A surface that mixes aromatic rings with acidic side chains poses a chemical problem: a binder must cover the greasy parts without stranding polar groups away from water. Here the surface belonged to an ASCH domain-containing protein from the Terrabacteria group, and the binder was a nanobody.

Target sequence: MIISERTAQFGWEDDDGRGMRIIRMIMDGSKTATCSPMFSYTEDELAEIYANKDQIVTVIDKDERPWCNIRMLDVFETPFGDPDPRLVSGEGAGEDAEKFRQDHRLEWKDWFEEQGYALTEQMMLVAEVFELVEVAE

Starting nanobody: QVQLAESGGGLVQPGGSLRLSCSASGGSSVFAAMGWYRQAPGKQRELVASIITYLEETTNYADSVKGRFTISRDNVEKRVYLEMNNLKPEDTAVYYCNAFRRRAEYWGQGTQVTVSS

Modelled complex:
């Protein structure tokens, strides 16, 4: 597998294996999109993510170990309360936007509620939609 | 592998002041969402203050520290500060820097603050 200089990292210290679970879902085809709150990006990070459109990106774990290559099909903003169907489906919720929202309320609960920031329907997400190209040997 | 490092902790008398600092090493990241947490012995870790710099700067404080503590960010030096004034024995804890970036959460090693006569 050719390692791209463009990377997408999943996982961090003490994440309870969450990063690797996500990487495995990407590699088995069950996950074809990801998102994060727009407020969690700097301007430079936003520019970099948008530059990934139509590019090969190497998926890496918390130790920077490469696992697979994806092609970034689109990068866009979508509100949490009315999420783009490709994001909903790509995150494993099929056509069920409410399941998508409930899953992410749970995933982000500690950070938002403990810090006093509201996870509202108007909150903007940055969405990345992609397809698997190659798995590392 | 981003690592956060805290500094500025120590022993201080009640009513005193300290300034905590947090910086990132490794990687290259500026973080848009950062915060300070603390944990006293036998207690759960709790939020002290947070700062988000998306669109405009937004800060949040625990009720127990409002008016005494100030969180701020230096975009040039890539540091987050916690100014702690009028310290009380109840503020004694290990203080941790935290950052939220996209899909990941990062924690520092902690710095001890002890407020004692």
């Amino acid at each position: 597998m050719i390692i791209s200089e463009r990377t997408a990292q999943f996982g961090w210290e003490d994440d309870d294996g969450r990063g690797m679970r996500i990487i495995r879902m990407i590699m088995d085809g069950s996950k074809t999109a990801t998102c994060s709150p727009m407020f969690s990006y700097t301007e430079d990070e936003l520019a970099e993510i948008y530059a990934n459109k139509d590019q090969i990106v190497t998926v890496i774990d918390k130790d920077e170990r490469p696992w697979c290559n994806i092609r970034m099909l689109d990068v866009f903003e979508t509100p949490f309360g009315d999420p783009d169907p490709r994001l909903v489906s790509g995150e494993g919720a099929g056509e069920d936007a409410e399941k998508f929202r409930q899953d992410h309320r749970l995933e982000w609960k500690d950070w938002f509620e403990e810090q006093g920031y509201a996870l509202t329907e108007q909150m903007m997400l940055v969405a990345e939609v992609f397809e698997l190209v190659e798995v590392a040997e | 592998q981003v690592q956060l490092a805290e500094s500025g902790g120590g022993l201080v008398q009640p009513g005193g002041s300290l300034r905590l600092s947090c910086s990132a090493s490794g990687g290259s990241s500026v973080f848009a969402a950062m915060g300070w947490y603390r944990q006293a012995p036998g207690k759960q870790r709790e939020l002290v203050a947070s700062i988000i710099t998306y669109l405009e700067e937004t800060t949040n404080y625990a009720d127990s520290v409002k008016g005494r503590f100030t969180i701020s960010r230096d975009n040039v030096e890539k540091r987050v500060y916690l100014e702690m004034n009028n310290l009380k024995p109840e503020d004694t804890a290990v203080y941790y820097c935290n950052a939220f970036r996209r899909r990941a959460e990062y924690w520092g090693q902690g710095t001890q603050v002890t407020v004692s006569s």

Residues are numbered sequentially along each chain, without an antibody numbering scheme. All structures and effects came from comparing computed models, and none was measured. Each step was made on the best design so far, called the template. The starting nanobody had no reliably modelled position on the target.

The first step was R103G in CDR3, and the predicted interface was far better than the template's. A well-defined complex appeared, with the glycine backbone hydrogen bonding to target S40 and W108. Glycine has no side chain and bends in ways other residues cannot, so it probably let the loop settle close against the surface. The swap was carried forward.

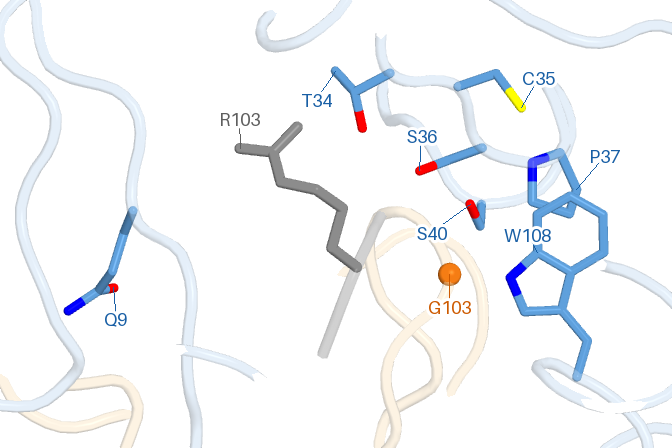
R103G near target S36, P37, S40 and W108, with the old side chain gray, the new one orange and target residues blue. Dashes in these pictures mark polar contacts in a single prediction; a bond that most other predictions lack is treated as absent in the text.

For the F31P variant, in CDR1, predicted affinity improved. Phenylalanine had only grazed target T42 and E45, and proline grazed T42 alone. These contacts did not explain the gain, though proline may have stiffened the loop usefully. It joined the template.

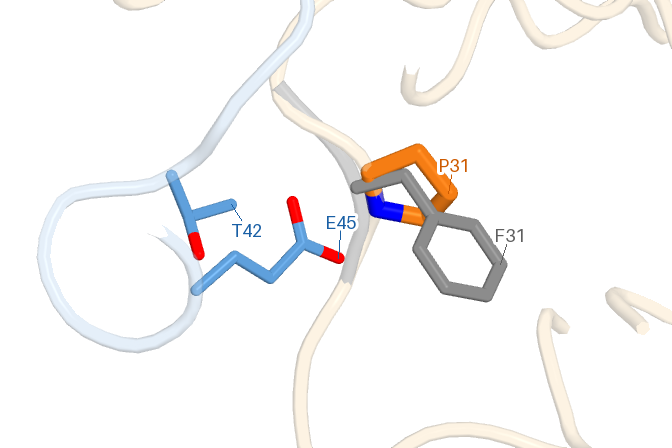
F31P beside target T42 and E45.

Pairing Y54H in CDR2 with E105H in CDR3 amounted to a large predicted setback. H54 kept tyrosine's packing on target M38 and F39 and added backbone hydrogen bonds to target M38 and Y41. H105 still lay on target W111, without glutamate's like charge near target E114. Elsewhere, binder Y37 gained a hydrogen bond to E114, but binder R45 lost its salt bridge there, and binder F100 left target P37 and S40. Those losses may have outweighed the local gains, though neither swap could be blamed individually.

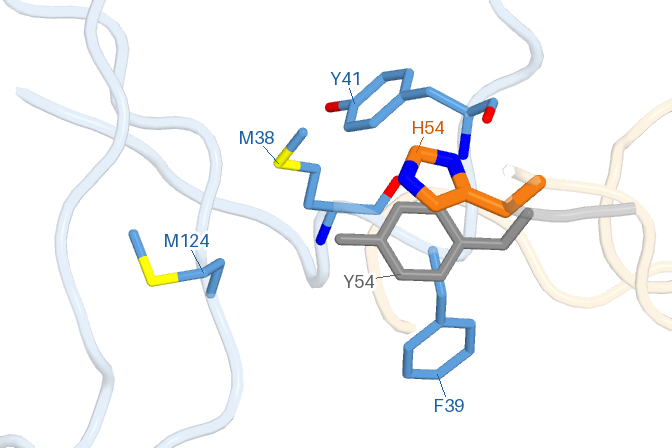
Y54H with target M38, F39, Y41 and M124.

The CDR3 pair F100Y and R101Y raised the prospect of a large affinity loss in the model. Phenylalanine had nestled among target P37, F39, S40, W108, W111 and F112, while arginine had formed a salt bridge with target E45. With both replaced, no dependable complex emerged. The step had disturbed a hydrophobic contact and a charge pair at once, so their costs could not be separated.

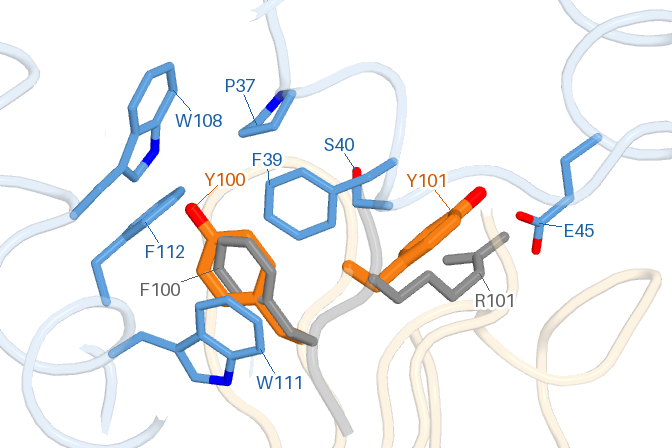
F100Y and R101Y with target P37, F39, E45, W108 and W111.

In mutant Y54F, predicted binding was about preserved. Either ring rested on target M38 and F39, suggesting that the hydroxyl contributed little at this CDR2 position. The template kept its tyrosine.

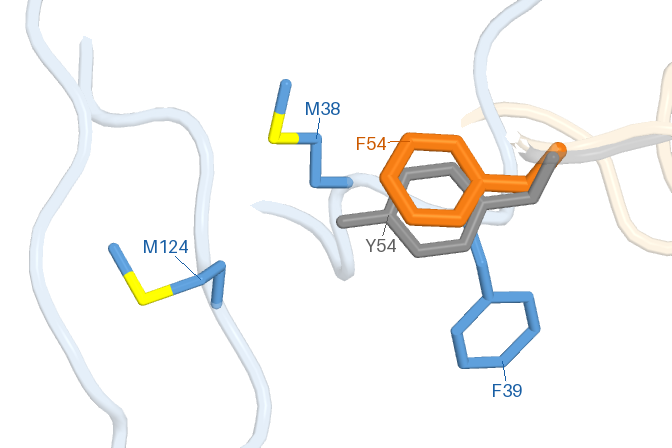
Y54F beside target M38, F39 and M124.

With F100Y alone, the modelled interface was worse than the template's. Tyrosine still met target F39, S40 and W111 but lost P37, W108 and F112. A hydroxyl needs both room and a polar partner, and this largely hydrophobic patch may have offered neither. Since the decline was milder than with the pair, R101Y had probably added to the earlier damage.

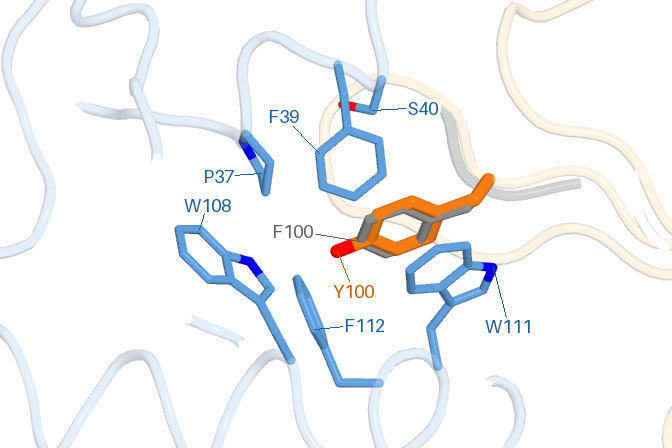
F100Y among target P37, F39, S40, W108, W111 and F112.

For the variant with A33V in CDR1 and A104I in CDR3, computed affinity rose. Alanine 33 had scarcely reached target W111, whereas valine packed against both F39 and W111. Position 104 lay on target W12 before and after. Binder Q1 gained a hydrogen bond to the backbone of target E13, while binder A32 lost contact with target S40 and binder F100 with target F112. Larger aliphatic groups plausibly covered the aromatic faces better, but the credit belonged to the pair, and both were carried forward.

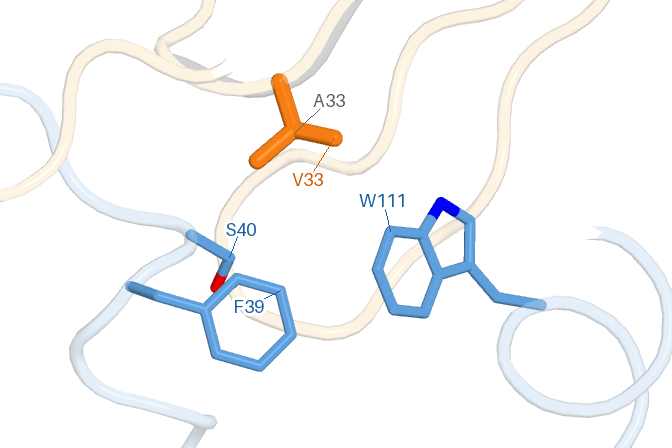
A33V with target F39, S40 and W111.

F100S was, in sum, a severe predicted setback. The ring had contacted target P37, F39, S40, W108 and W111, and with serine the model could no longer place the nanobody reliably. A small polar side chain presumably left that patch unfilled.

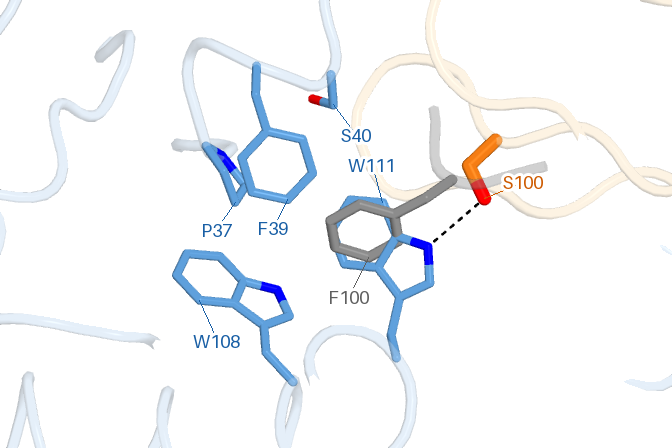
F100S among target P37, F39, S40, W108 and W111.

S29R in CDR1, together with R101M in CDR3, pointed to a loss of predicted affinity. Serine had only brushed target T42, and arginine reached target D44 to form a salt bridge. Methionine, however, gave up the bridge to target E45 and hardly met the surface. Binder Q1 also lost its bond to target E13. Salt bridges are not interchangeable, and the new one apparently failed to repay these losses, although neither swap was tested alone.

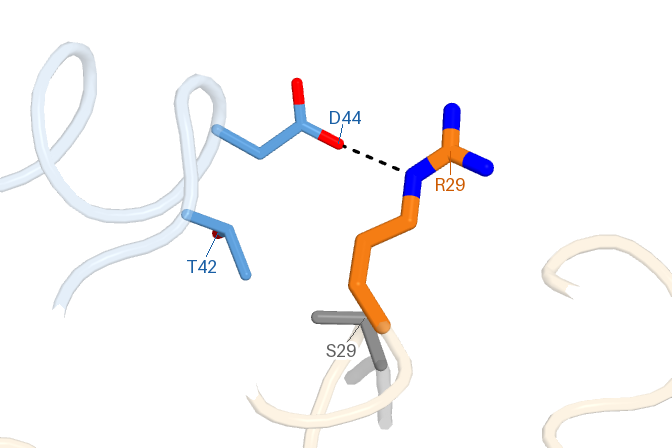
S29R near target T42 and D44.

Mutant G103I showed greatly diminished binding in the prediction. Glycine's backbone had hydrogen bonded to target S40, and isoleucine yielded no credible complex. Like the original arginine, it may have been too bulky for so close an approach by CDR3.

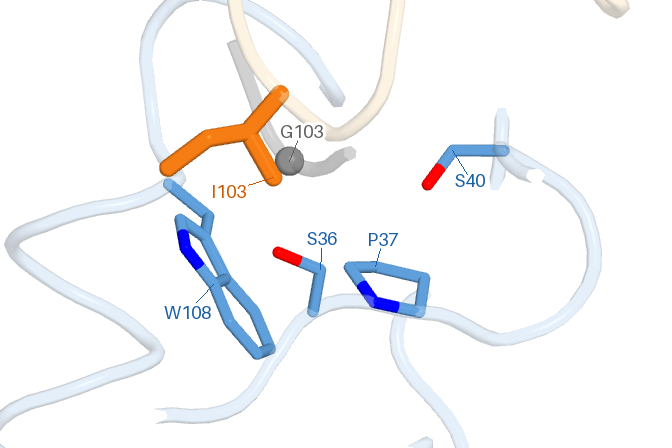
G103I near target S36, P37, S40 and W108.

Combining Y54F with F100L gave a modelled interface poorer than the template's. Position 54 stayed on target M38 and F39. Leucine retained target F39, S40 and W111 but missed P37 and W108. Binder A32 regained target S40 and binder E105 no longer sat near the like charge of target D110, but binder R102 left target I49 and binder Q1 lost its bond to E13. Because Y54F had been neutral on an earlier template, leucine was the likelier cause, suggesting that hydrophobicity could not replace the ring's shape.

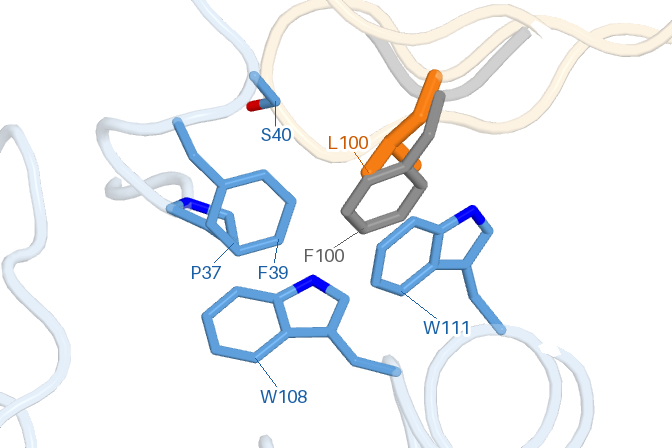
F100L among target P37, F39, S40, W108 and W111.

For V30I in CDR1, expected affinity held roughly steady. Both side chains merely skimmed target T42, so the extra carbon seemingly had nothing to cover. Valine stayed.

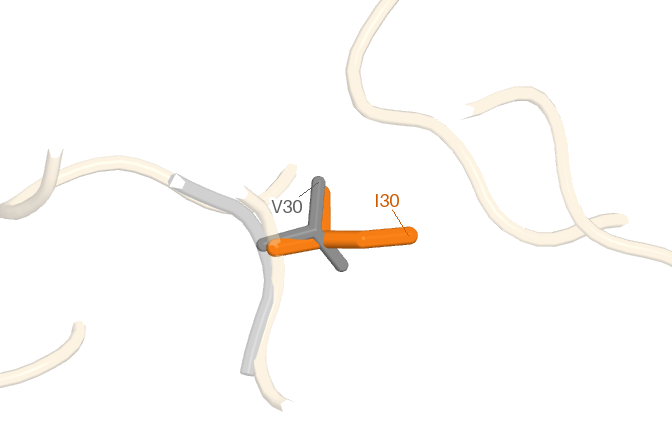
V30I, with no target residue close enough to be drawn.

The verdict on G103P was a large computed setback. Glycine's backbone bond to target S40 gave way to a model with no trustworthy placement. Proline restricts the backbone and lacks an amide hydrogen, but arginine and isoleucine had also fared badly here. The common explanation was probably a need for glycine's smallness or flexibility.

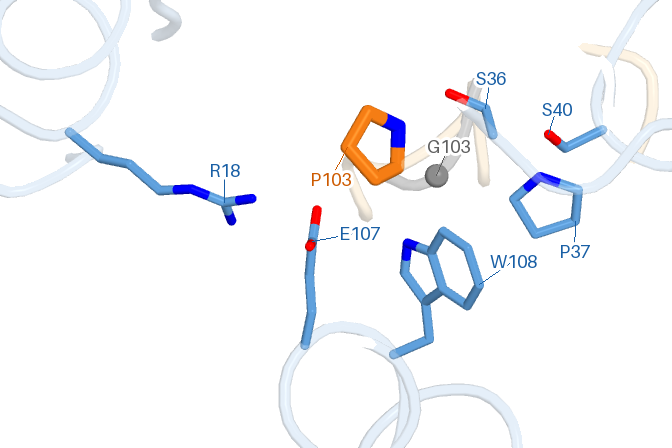
G103P laid onto the earlier design's pose, near target S36, P37, S40 and W108.

V33Y in CDR1 with R102N in CDR3 signalled a steep drop in predicted affinity. Valine had sat against target F39 and W111. Arginine had made backbone hydrogen bonds with target S36 and S40, packed along Y41 and I49, and formed a salt bridge with E128. The variant had no convincing complex. Tyrosine may have crowded its site, and asparagine lacks arginine's reach and charge; either could have been responsible.

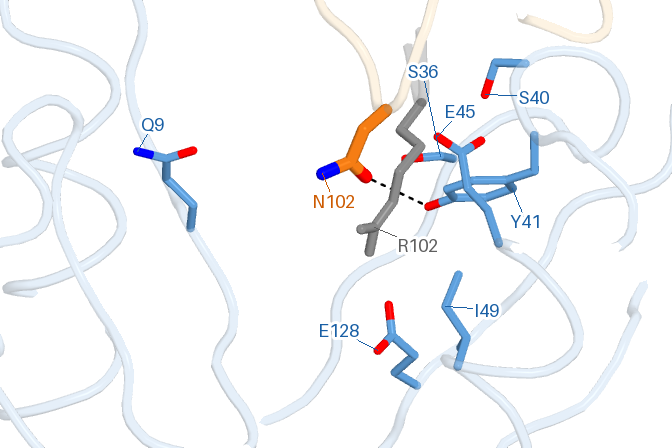
R102N with target S36, S40, Y41, I49 and E128.

In mutant F100H, modelled binding was sharply diminished. Phenylalanine's contacts with target P37, F39, S40, W108 and W111 were replaced by no reliable arrangement. Histidine is flat but smaller and more polar. Taken with tyrosine, serine and leucine, it suggested that this position needed a ring that was both large and nonpolar.

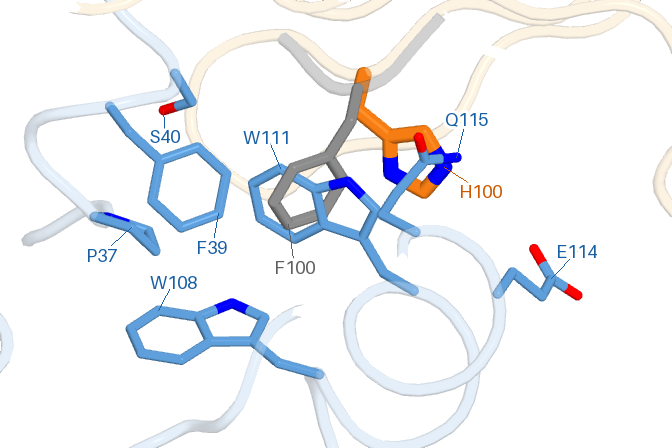
F100H with target P37, F39, S40, W108 and W111.

With S50D in CDR2, the predicted interface was far worse than the template's. Serine had hydrogen bonded to target Q115, and aspartate left the complex undefined. A larger, charged group may have been hard to bury beside Q115, particularly with acidic target E114 next in the chain.

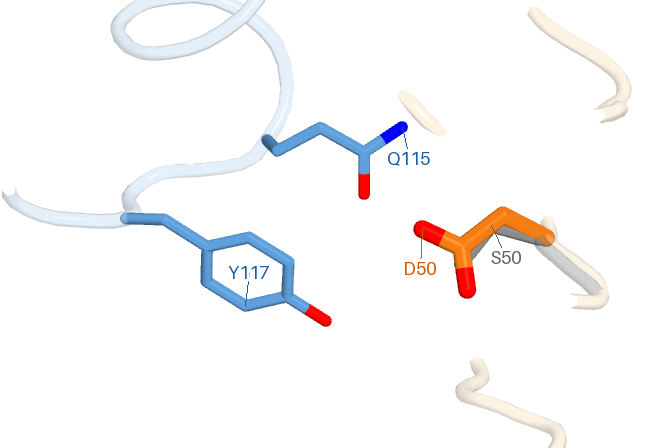
S50D laid onto the earlier design's pose, near target Q115 and Y117.

The best design overall carried R103G, F31P, A33V and A104I. It was predicted to be far better than the start, with a confidently modelled interface.

Final nanobody: QVQLAESGGGLVQPGGSLRLSCSASGGSSVPAVMGWYRQAPGKQRELVASIITYLEETTNYADSVKGRFTISRDNVEKRVYLEMNNLKPEDTAVYYCNAFRRGIEYWGQGTQVTVSS

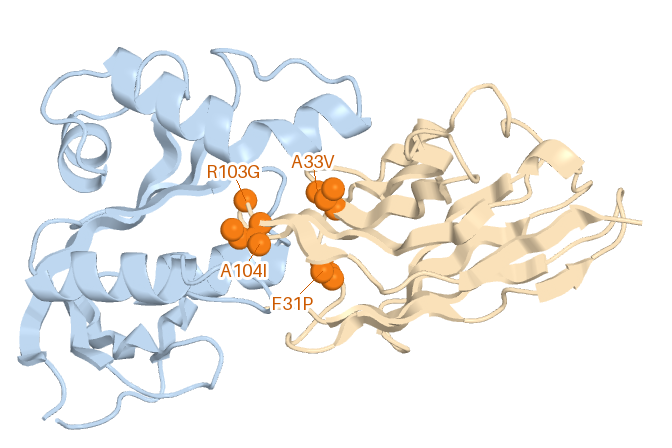
The final complex, with the target pale blue, the binder pale orange and side chains that differ from the start as orange spheres.

The predictions favored an interface built mainly on CDR3. Binder position 100 needed phenylalanine against target P37, F39, W108 and W111, and position 103 needed glycine beside target S40. Arginines at binder 101 and 102 paired with target E45 and E128, though they were replaced only in double swaps. Binder V33 and I104, favored as a pair, covered target F39, W111 and W12. Proline suited binder 31, serine at binder 50 supplied a small partner for target Q115, and either tyrosine or phenylalanine served at binder 54.

The models argued against polar or smaller residues at binder 100, bulk or rigidity at 103, and aspartate at 50. They also discouraged accepting a new hydrogen bond or salt bridge at the cost of established contacts.